A binder for this site on dynein light chain from Opisthorchiidae has a mixed chemical problem to solve. An exposed strand edge offers backbone hydrogen bonds, while the neighbouring helix sets acidic side chains beside greasy and aromatic ones. The binder here is a nanobody, numbered sequentially along its chain rather than by an antibody scheme.

The target sequence: MSEETQQRAVVKSAVMSEEMLNEAIYISADVVKKHKKQKKIAEEVKKAMDKKYGPTWHCVVGKDYGSFVTFDAKNLLFFYLDDQAILLFKRG

The starting nanobody: QVQLQESGGGLVQAGGSLRLSCAASGNIFSNGTRGWYRQAPGKEREFVAAILGNRILVYADSVKGRFTISRDNAKNTVYLQMNSLKPEDTAVYYCASGLTEYWGQGTQVTVSS

Predicted structure:
Amino acid sequence: MSEETQQRAVVKSAVMSEEMLNEAIYISADVVKKHKKQKKIAEEVKKAMDKKYGPTWHCVVGKDYGSFVTFDAKNLLFFYLDDQAILLFKRG
Amino acid sequence: QVQLQESGGGLVQAGGSLRLSCAASGNIFSNGTRGWYRQAPGKEREFVAAILGNRILVYADSVKGRFTISRDNAKNTVYLQMNSLKPEDTAVYYCASGLTEYWGQGTQVTVSS
Repeated sequence: MSEETQQRAVVKSAVMSEEMLNEAIYISADVVKKHKKQKKIAEEVKKAMDKKYGPTWHCVVGKDYGSFVTFDAKNLLFFYLDDQAILLFKRG
Repeated sequence: QVQLQESGGGLVQAGGSLRLSCAASGNIFSNGTRGWYRQAPGKEREFVAAILGNRILVYADSVKGRFTISRDNAKNTVYLQMNSLKPEDTAVYYCASGLTEYWGQGTQVTVSS
């Protein structure tokens, strides 16, 4: 398999069921393959999570950043997908 | 019937390597999600690594760069190559399939200093 077709994720912080964690990673992987602009990636990941799990999700995408957020119980994920840091959490 | 069988555990000195295998039989898709978890005495079971389909390799931060997950779809087997082992890697390692619907019996990994 070539490196261009296989993505690598590193979970930095997860307060999330394993089922939701895996699905969030699948969603993010698909979006990152379709879009290269970080704002567009964040928008599409948030929209997909809202659709599947209900509102209100928030998503931040960048290369390297600190974050600290309040989140609804068991709805936080921060991970790297290749070179993109993705923060995903539900609040509201 | 679905069965997962881990192998490859054992006693190894710190800095050493082990390769764990997880063979699946029965009604488990060879290209489905397979993962590795571990549980040390007195601790909760924790995620180590997973392969999602043939697409995404997922690692816990604590094993990044030291562990590599891979699969052989023809053998319906998933491997965990563990390099640069540390005493804190000591645990029973479990293979899981799907969304942790099926679990193996576990294989002991002990890393001595």

Every structure and binding effect here is a computational prediction, with no experimental measurement behind it.

At the start, the binder's CDR2 loop pairs with the target's backbone at Q7, A9 and V11 and leans on helix residues N22, I25, Y26 and A29. CDR3 reaches the target's E18, E19 and N22. Each variant is compared with the parent, the best design so far.

In the model, do L to E at position 52, L to A at 57 and Y to H at 59 tighten or loosen the complex? They loosen it greatly. In the parent, these CDR2 side chains cover the target's N22, I25 and Y26, its Q6, and its R8, respectively. The variant has no reliable pose. Placing a carboxylate against I25 could be costly, but the substitutions cannot be judged separately.

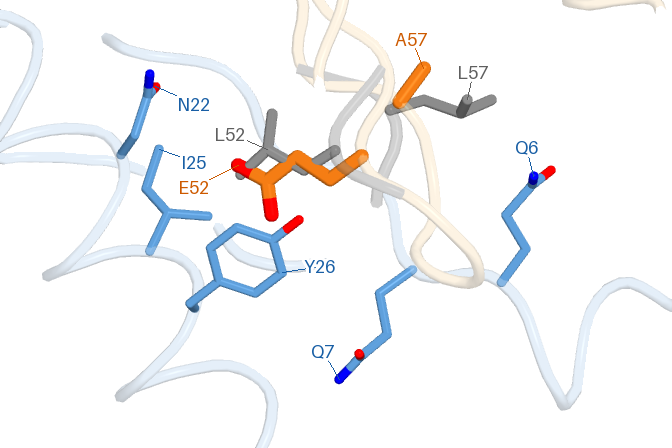
L to E at 52 and L to A at 57, overlaid on the parent's pose near target Q6, N22, I25 and Y26, with old side chains gray, new ones orange and target residues blue. Throughout, dashed lines are the polar contacts of just the one model drawn; a bond that most other predictions lack is treated as absent in the text.

Is the variant with Y to N at position 59 a stronger or weaker predicted binder than the parent? Weaker. The backbone still pairs with the target's A9 and V11, but the small amide no longer lies against R8. A flat ring against that arginine probably contributes something that strand pairing cannot supply.

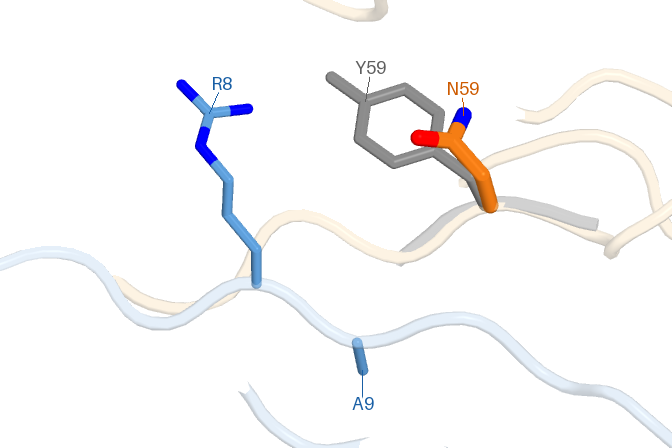
Y to N at 59, with target R8 and A9.

What happens to predicted affinity with I to V at position 56? It holds about steady, so the parent stays. In CDR2, isoleucine rests on the target's I25, Y26 and A29, whereas the shorter valine only grazes that area. The binder's R55 picks up contact with target K33 as other contacts lapse. Filling this space snugly appears optional.

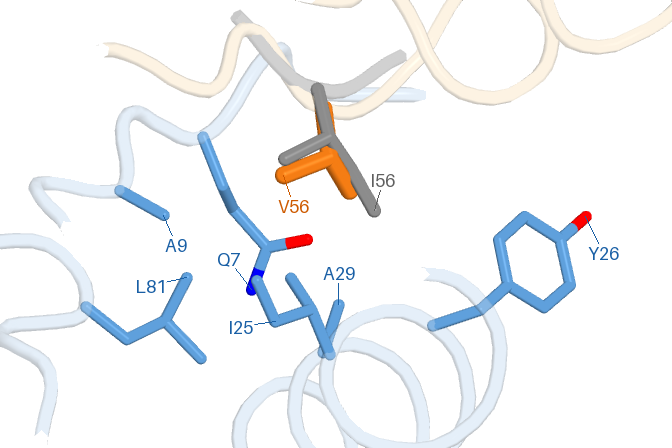
I to V at 56, with target I25, Y26 and A29.

Which word fits the predicted binding with I to F at position 56, stronger or weaker? Weaker, by a wide margin, and the model finds no convincing pose. The space beside the target's I25, Y26 and A29 accepts a branched aliphatic side chain but probably lacks room for a rigid ring.

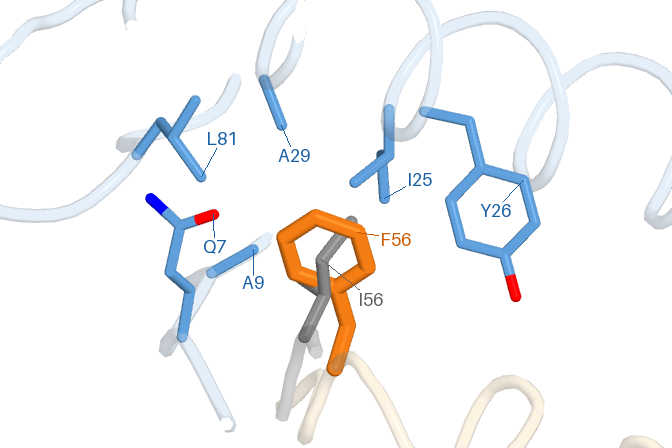
I to F at 56, with target I25, Y26 and A29.

Is R to K at position 55 better, worse or the same for predicted binding? Worse. This CDR2 residue keeps its backbone hydrogen bond to the target's Q7 but loses its salt bridge to D30. The lysine sits near target K33, which suggests repulsion with no acidic partner to offset it.

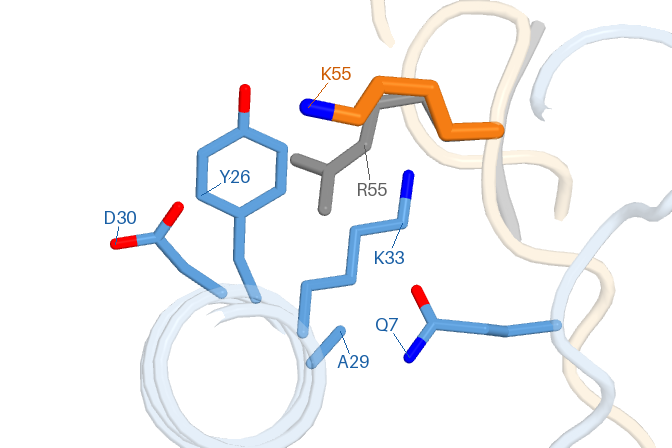
R to K at 55, with target Q7, D30 and K33.

Do G to R at position 53 and L to N at 99 tighten or loosen the modelled complex? They tighten it, and this variant becomes the parent. In CDR2, glycine's backbone hydrogen bond to the target's Y26 gives way to an arginine that lies against Y26 and forms a salt bridge with E23. In CDR3, asparagine keeps leucine's contact with target E19 but not with N22. Both suit a polar, acidic helix and may outweigh the loss of several CDR2 contacts, though neither can take sole credit.

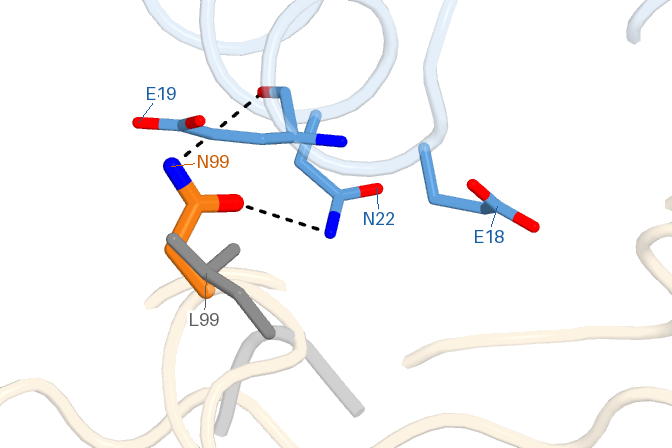
L to N at 99, with target E18, E19 and N22.

With N to D at position 99, is the nanobody expected to bind more strongly or more weakly? More weakly. Asparagine rests on the target's E19, while aspartate finds no lasting contact, and the binder's framework R45 loses a salt bridge to E18. The side chains are nearly the same shape, so repulsion from the target's glutamates is the likely cause.

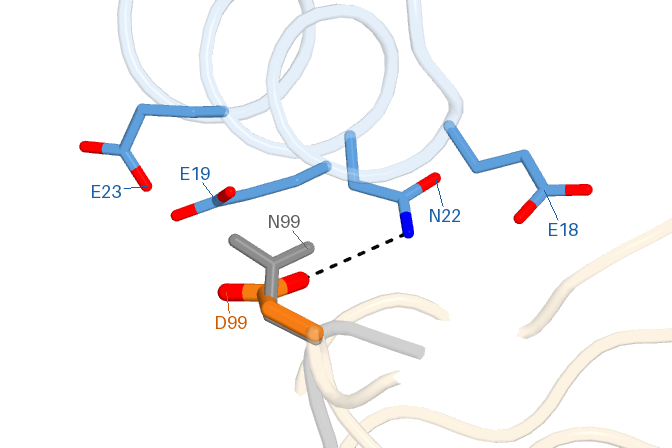
N to D at 99, with target E18, E19, N22 and E23.

How does computed affinity respond to V to A at position 58? It rises, and the alanine is carried forward. Valine in CDR2 presses on the target's A9 and I25, which alanine merely brushes. Elsewhere, the binder's Y37 gains a hydrogen bond to target N22 and its W103 reaches E18, although its R53 now approaches the like-charged target K52. Less bulk may let the whole nanobody settle against the helix.

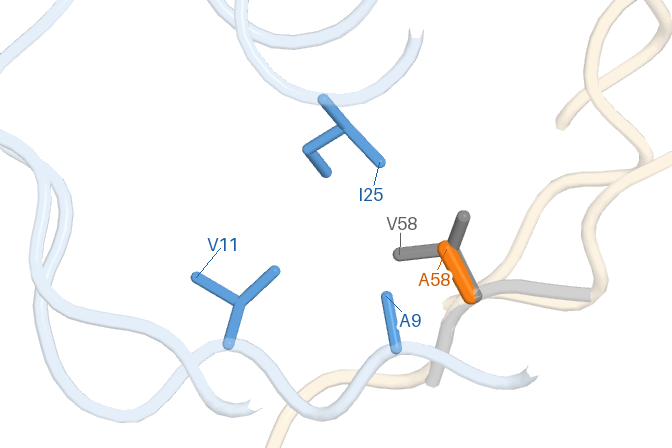
V to A at 58, with target A9, V11 and I25.

Stronger or weaker: what is predicted for R to G at position 55, I to V at 56 and E to R at 101? Stronger, and all three pass into the new parent. Glycine keeps a backbone hydrogen bond to the target's Q6, shedding arginine's bonds to Q7 and D30 along with its proximity to K33. Valine keeps contact with Q7 but leaves Y26 and A29, while the binder's L52 and N54 move onto Y26.

Position 101 in CDR3 has no consistent target contact either way, although a positive charge might suit the acidic helix from a distance. The credit cannot be divided, but the D30 salt bridge is evidently dispensable in this combination.

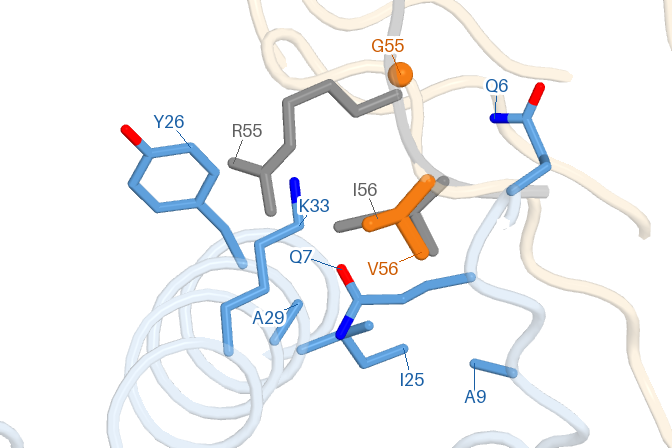
I to V at 56 and R to G at 55, with target Q6, Q7, Y26, A29 and K33.

Does L to K at position 57 make predicted binding better, worse or the same? About the same, and leucine stays. Lysine preserves backbone pairing with the target's A9 but gives up the pairing with Q7 and the contact with Q6. The binder's G98 gains a hydrogen bond to target N22 as others disappear. This end of the CDR2 strand seems to tolerate some loosening.

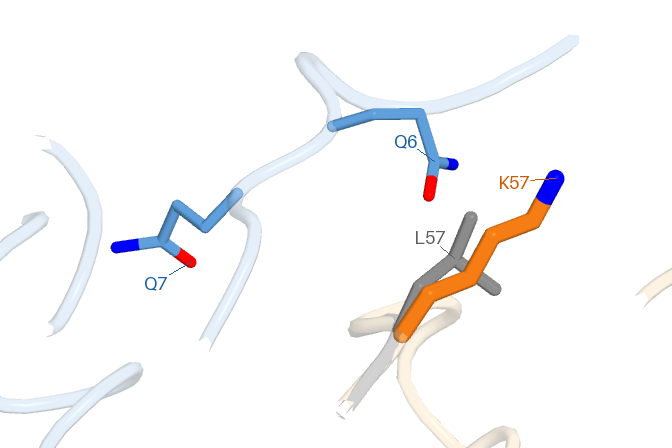
L to K at 57, with target Q6 and Q7.

Is the modelled complex tightened or loosened by R to S at position 53 and N to W at 99? It is loosened. Serine loses the salt bridge to the target's E23 and scarcely reaches Y26. Tryptophan spreads across E19, N22 and E23, but lacks the hydrogen bonds that asparagine makes in this parent to N22 and the E19 backbone. Broader coverage seems a poor exchange for matched polar partners, though either substitution could be responsible.

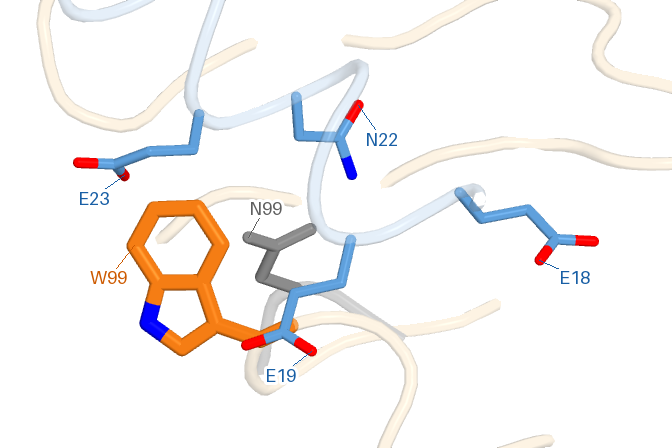
N to W at 99, with target E18, E19, N22 and E23.

Does Y to F at position 59 give a stronger or weaker predicted binder? Neither; it is about on par, and tyrosine is retained. Phenylalanine keeps both the contact with the target's R8 and the pairing with A9 and V11, although the binder's N99 loses its hold on the helix. The ring appears to matter more than its hydroxyl.

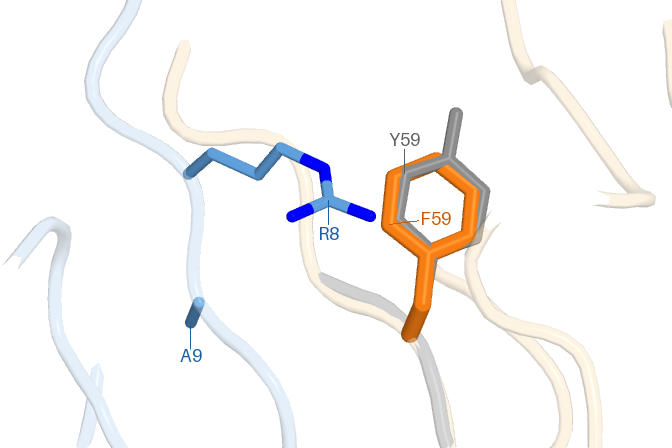
Y to F at 59, with target R8 and A9.

Where does predicted affinity go with A to V at position 58 and T to N at 100? It falls. Valine again presses on the target's A9 and I25, and in CDR3 asparagine replaces threonine's packing on E18 with a hydrogen bond. Yet the binder's framework F47 loses target V11 and L21, and its T33 loses N22. This fits the idea that bulk at 58 props the surfaces apart, although position 100 may contribute.

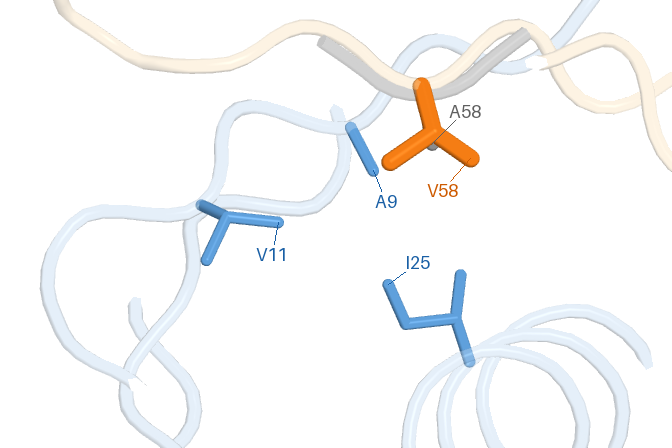
A to V at 58, with target A9, V11 and I25.

Which describes predicted binding with G to T at position 55, A to S at 58 and Y to S at 59, stronger or weaker? Much weaker, with no dependable pose. Threonine may restrict the loop where it bonds to the target's Q6, while the serines put a hydroxyl near A9 and I25 and remove the ring from R8. Any of these could hurt.

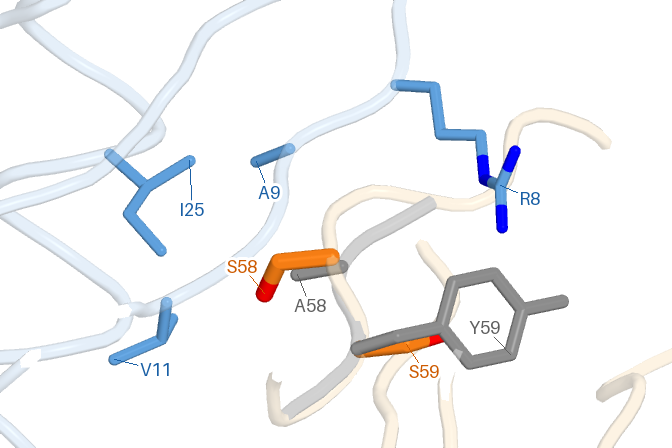
Y to S at 59 and A to S at 58, overlaid on the parent's pose near target R8, A9, V11 and I25.

Is predicted binding better, worse or the same with T to L at position 33 and G to D at 55? Worse. In CDR1, leucine loses threonine's contact with the target's N22, while aspartate keeps the backbone bond to Q6. The binder's L52 also slips off target Y26, and its N99 off E19. The fit along the helix seems disturbed, but the contacts do not reveal by which substitution.

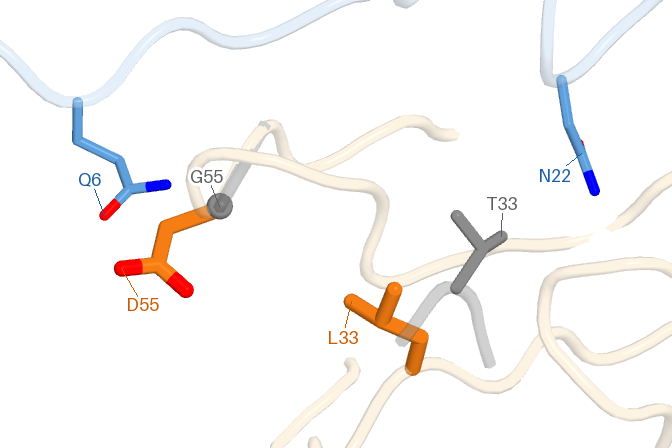
G to D at 55 and T to L at 33, with target Q6 and N22.

Do R to E at position 53, A to H at 58 and Y to E at 59 tighten or loosen the computed complex? They loosen it severely, leaving no trustworthy pose. Plausible causes include a negative charge where arginine paired with the target's E23, a bulky ring beside A9 and I25, and the loss of the aromatic partner for R8.

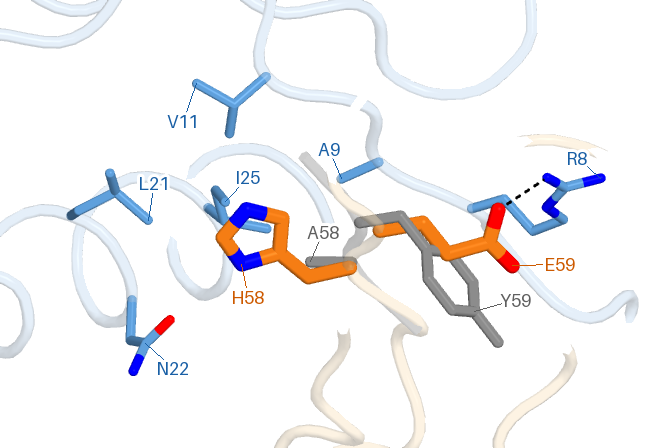
A to H at 58 and Y to E at 59, with target R8, A9, V11 and I25.

Is the variant with T to V at position 33, L to G at 57 and Y to W at 59 a stronger or weaker binder in the model? Far weaker. Valine hardly meets the target's N22, and glycine loses Q6 and Q7 while still pairing with A9. Tryptophan keeps tyrosine's contacts. Those losses alone do not explain so large a drop; glycine may make the strand too flexible, or the larger ring may fit poorly.

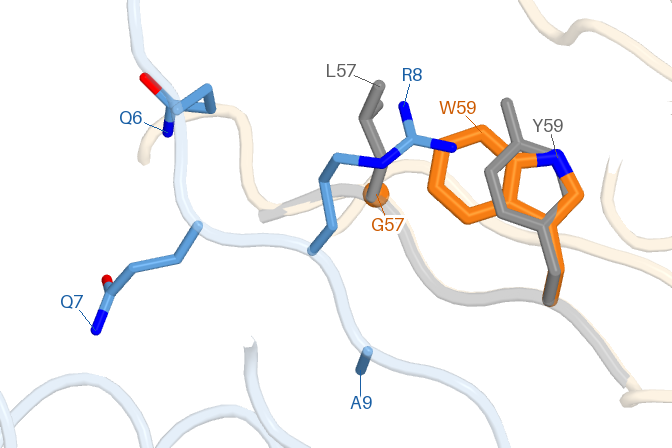
Y to W at 59 and L to G at 57, with target Q6, Q7, R8 and A9.

What becomes of predicted affinity with T to V at position 33, L to I at 52 and N to D at 99? It falls sharply. Valine loses the target's N22, and isoleucine keeps N22 and Y26 but misses I25. Aspartate forfeits asparagine's hydrogen bonds to E19 and N22. It is unfavorable on its own in an earlier parent, and the other substitutions may add to that cost.

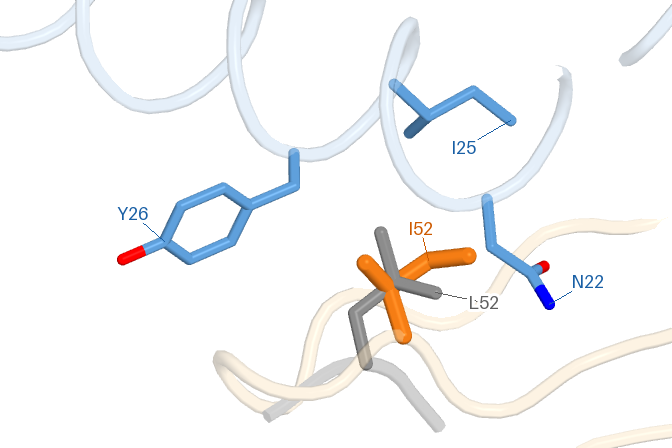
L to I at 52, with target N22, I25 and Y26.

Do T to S at position 33, Y to L at 59 and T to H at 100 make predicted binding stronger or weaker? Much weaker. Serine lets go of the target's N22, and leucine keeps the strand pairing but misses R8. Histidine extends threonine's contact with E18 to E19 and N22, while the binder's N99 loses its bond to the E19 backbone. The extra contact apparently cannot make up for these losses.

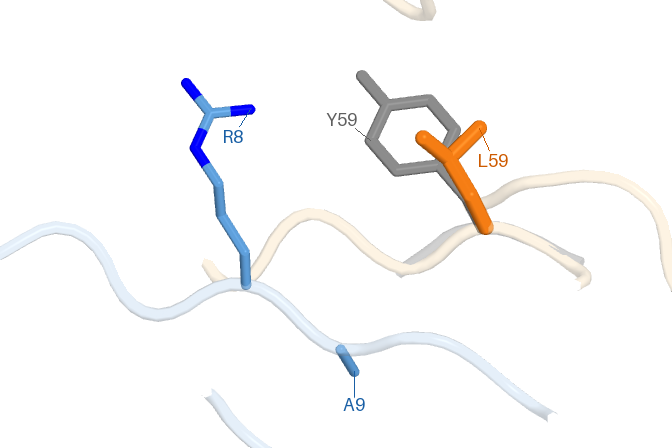
Y to L at 59, with target R8 and A9.

The best design overall carries R53, G55, V56, A58, N99 and R101. It is predicted to bind far better than the starting nanobody, with a confidently modelled interface.

The final sequence: QVQLQESGGGLVQAGGSLRLSCAASGNIFSNGTRGWYRQAPGKEREFVAAILRNGVLAYADSVKGRFTISRDNAKNTVYLQMNSLKPEDTAVYYCASGNTRYWGQGTQVTVSS

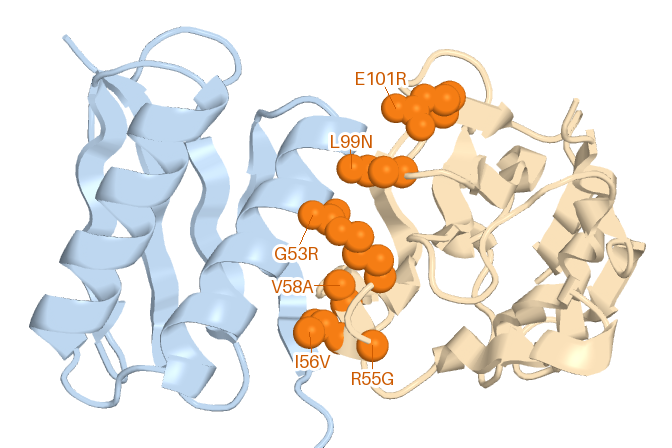
The whole final complex, with the target pale blue, the binder pale orange and side chains that differ from the start as orange spheres.

What does this target want? Along its strand, the predictions favor backbone pairing from binder positions 57, 59 and 61, with tyrosine or phenylalanine at 59 against target R8 and a salt bridge from binder D61 to target K12. They favor little bulk nearby: alanine at 58, valine or isoleucine at 56 and, in the best combination, glycine at 55. Position 57 accepts lysine as well as leucine.

Along the helix, the favored binder has L52 over target I25 and Y26, R53 paired with E23, and a neutral amide at 99 bonding to E19 and N22. Binder T33 and Y37 meet N22, R45 and T100 meet E18, and F47 covers V11 and L21. Support for several of these comes only from combined substitutions or from the final model.

The predictions argue against an acid at 99, an aromatic ring at 56, lysine at 55 and losing the ring at 59. They also caution against adding bulk simply to gain contact, since a smaller side chain can give the better modelled fit.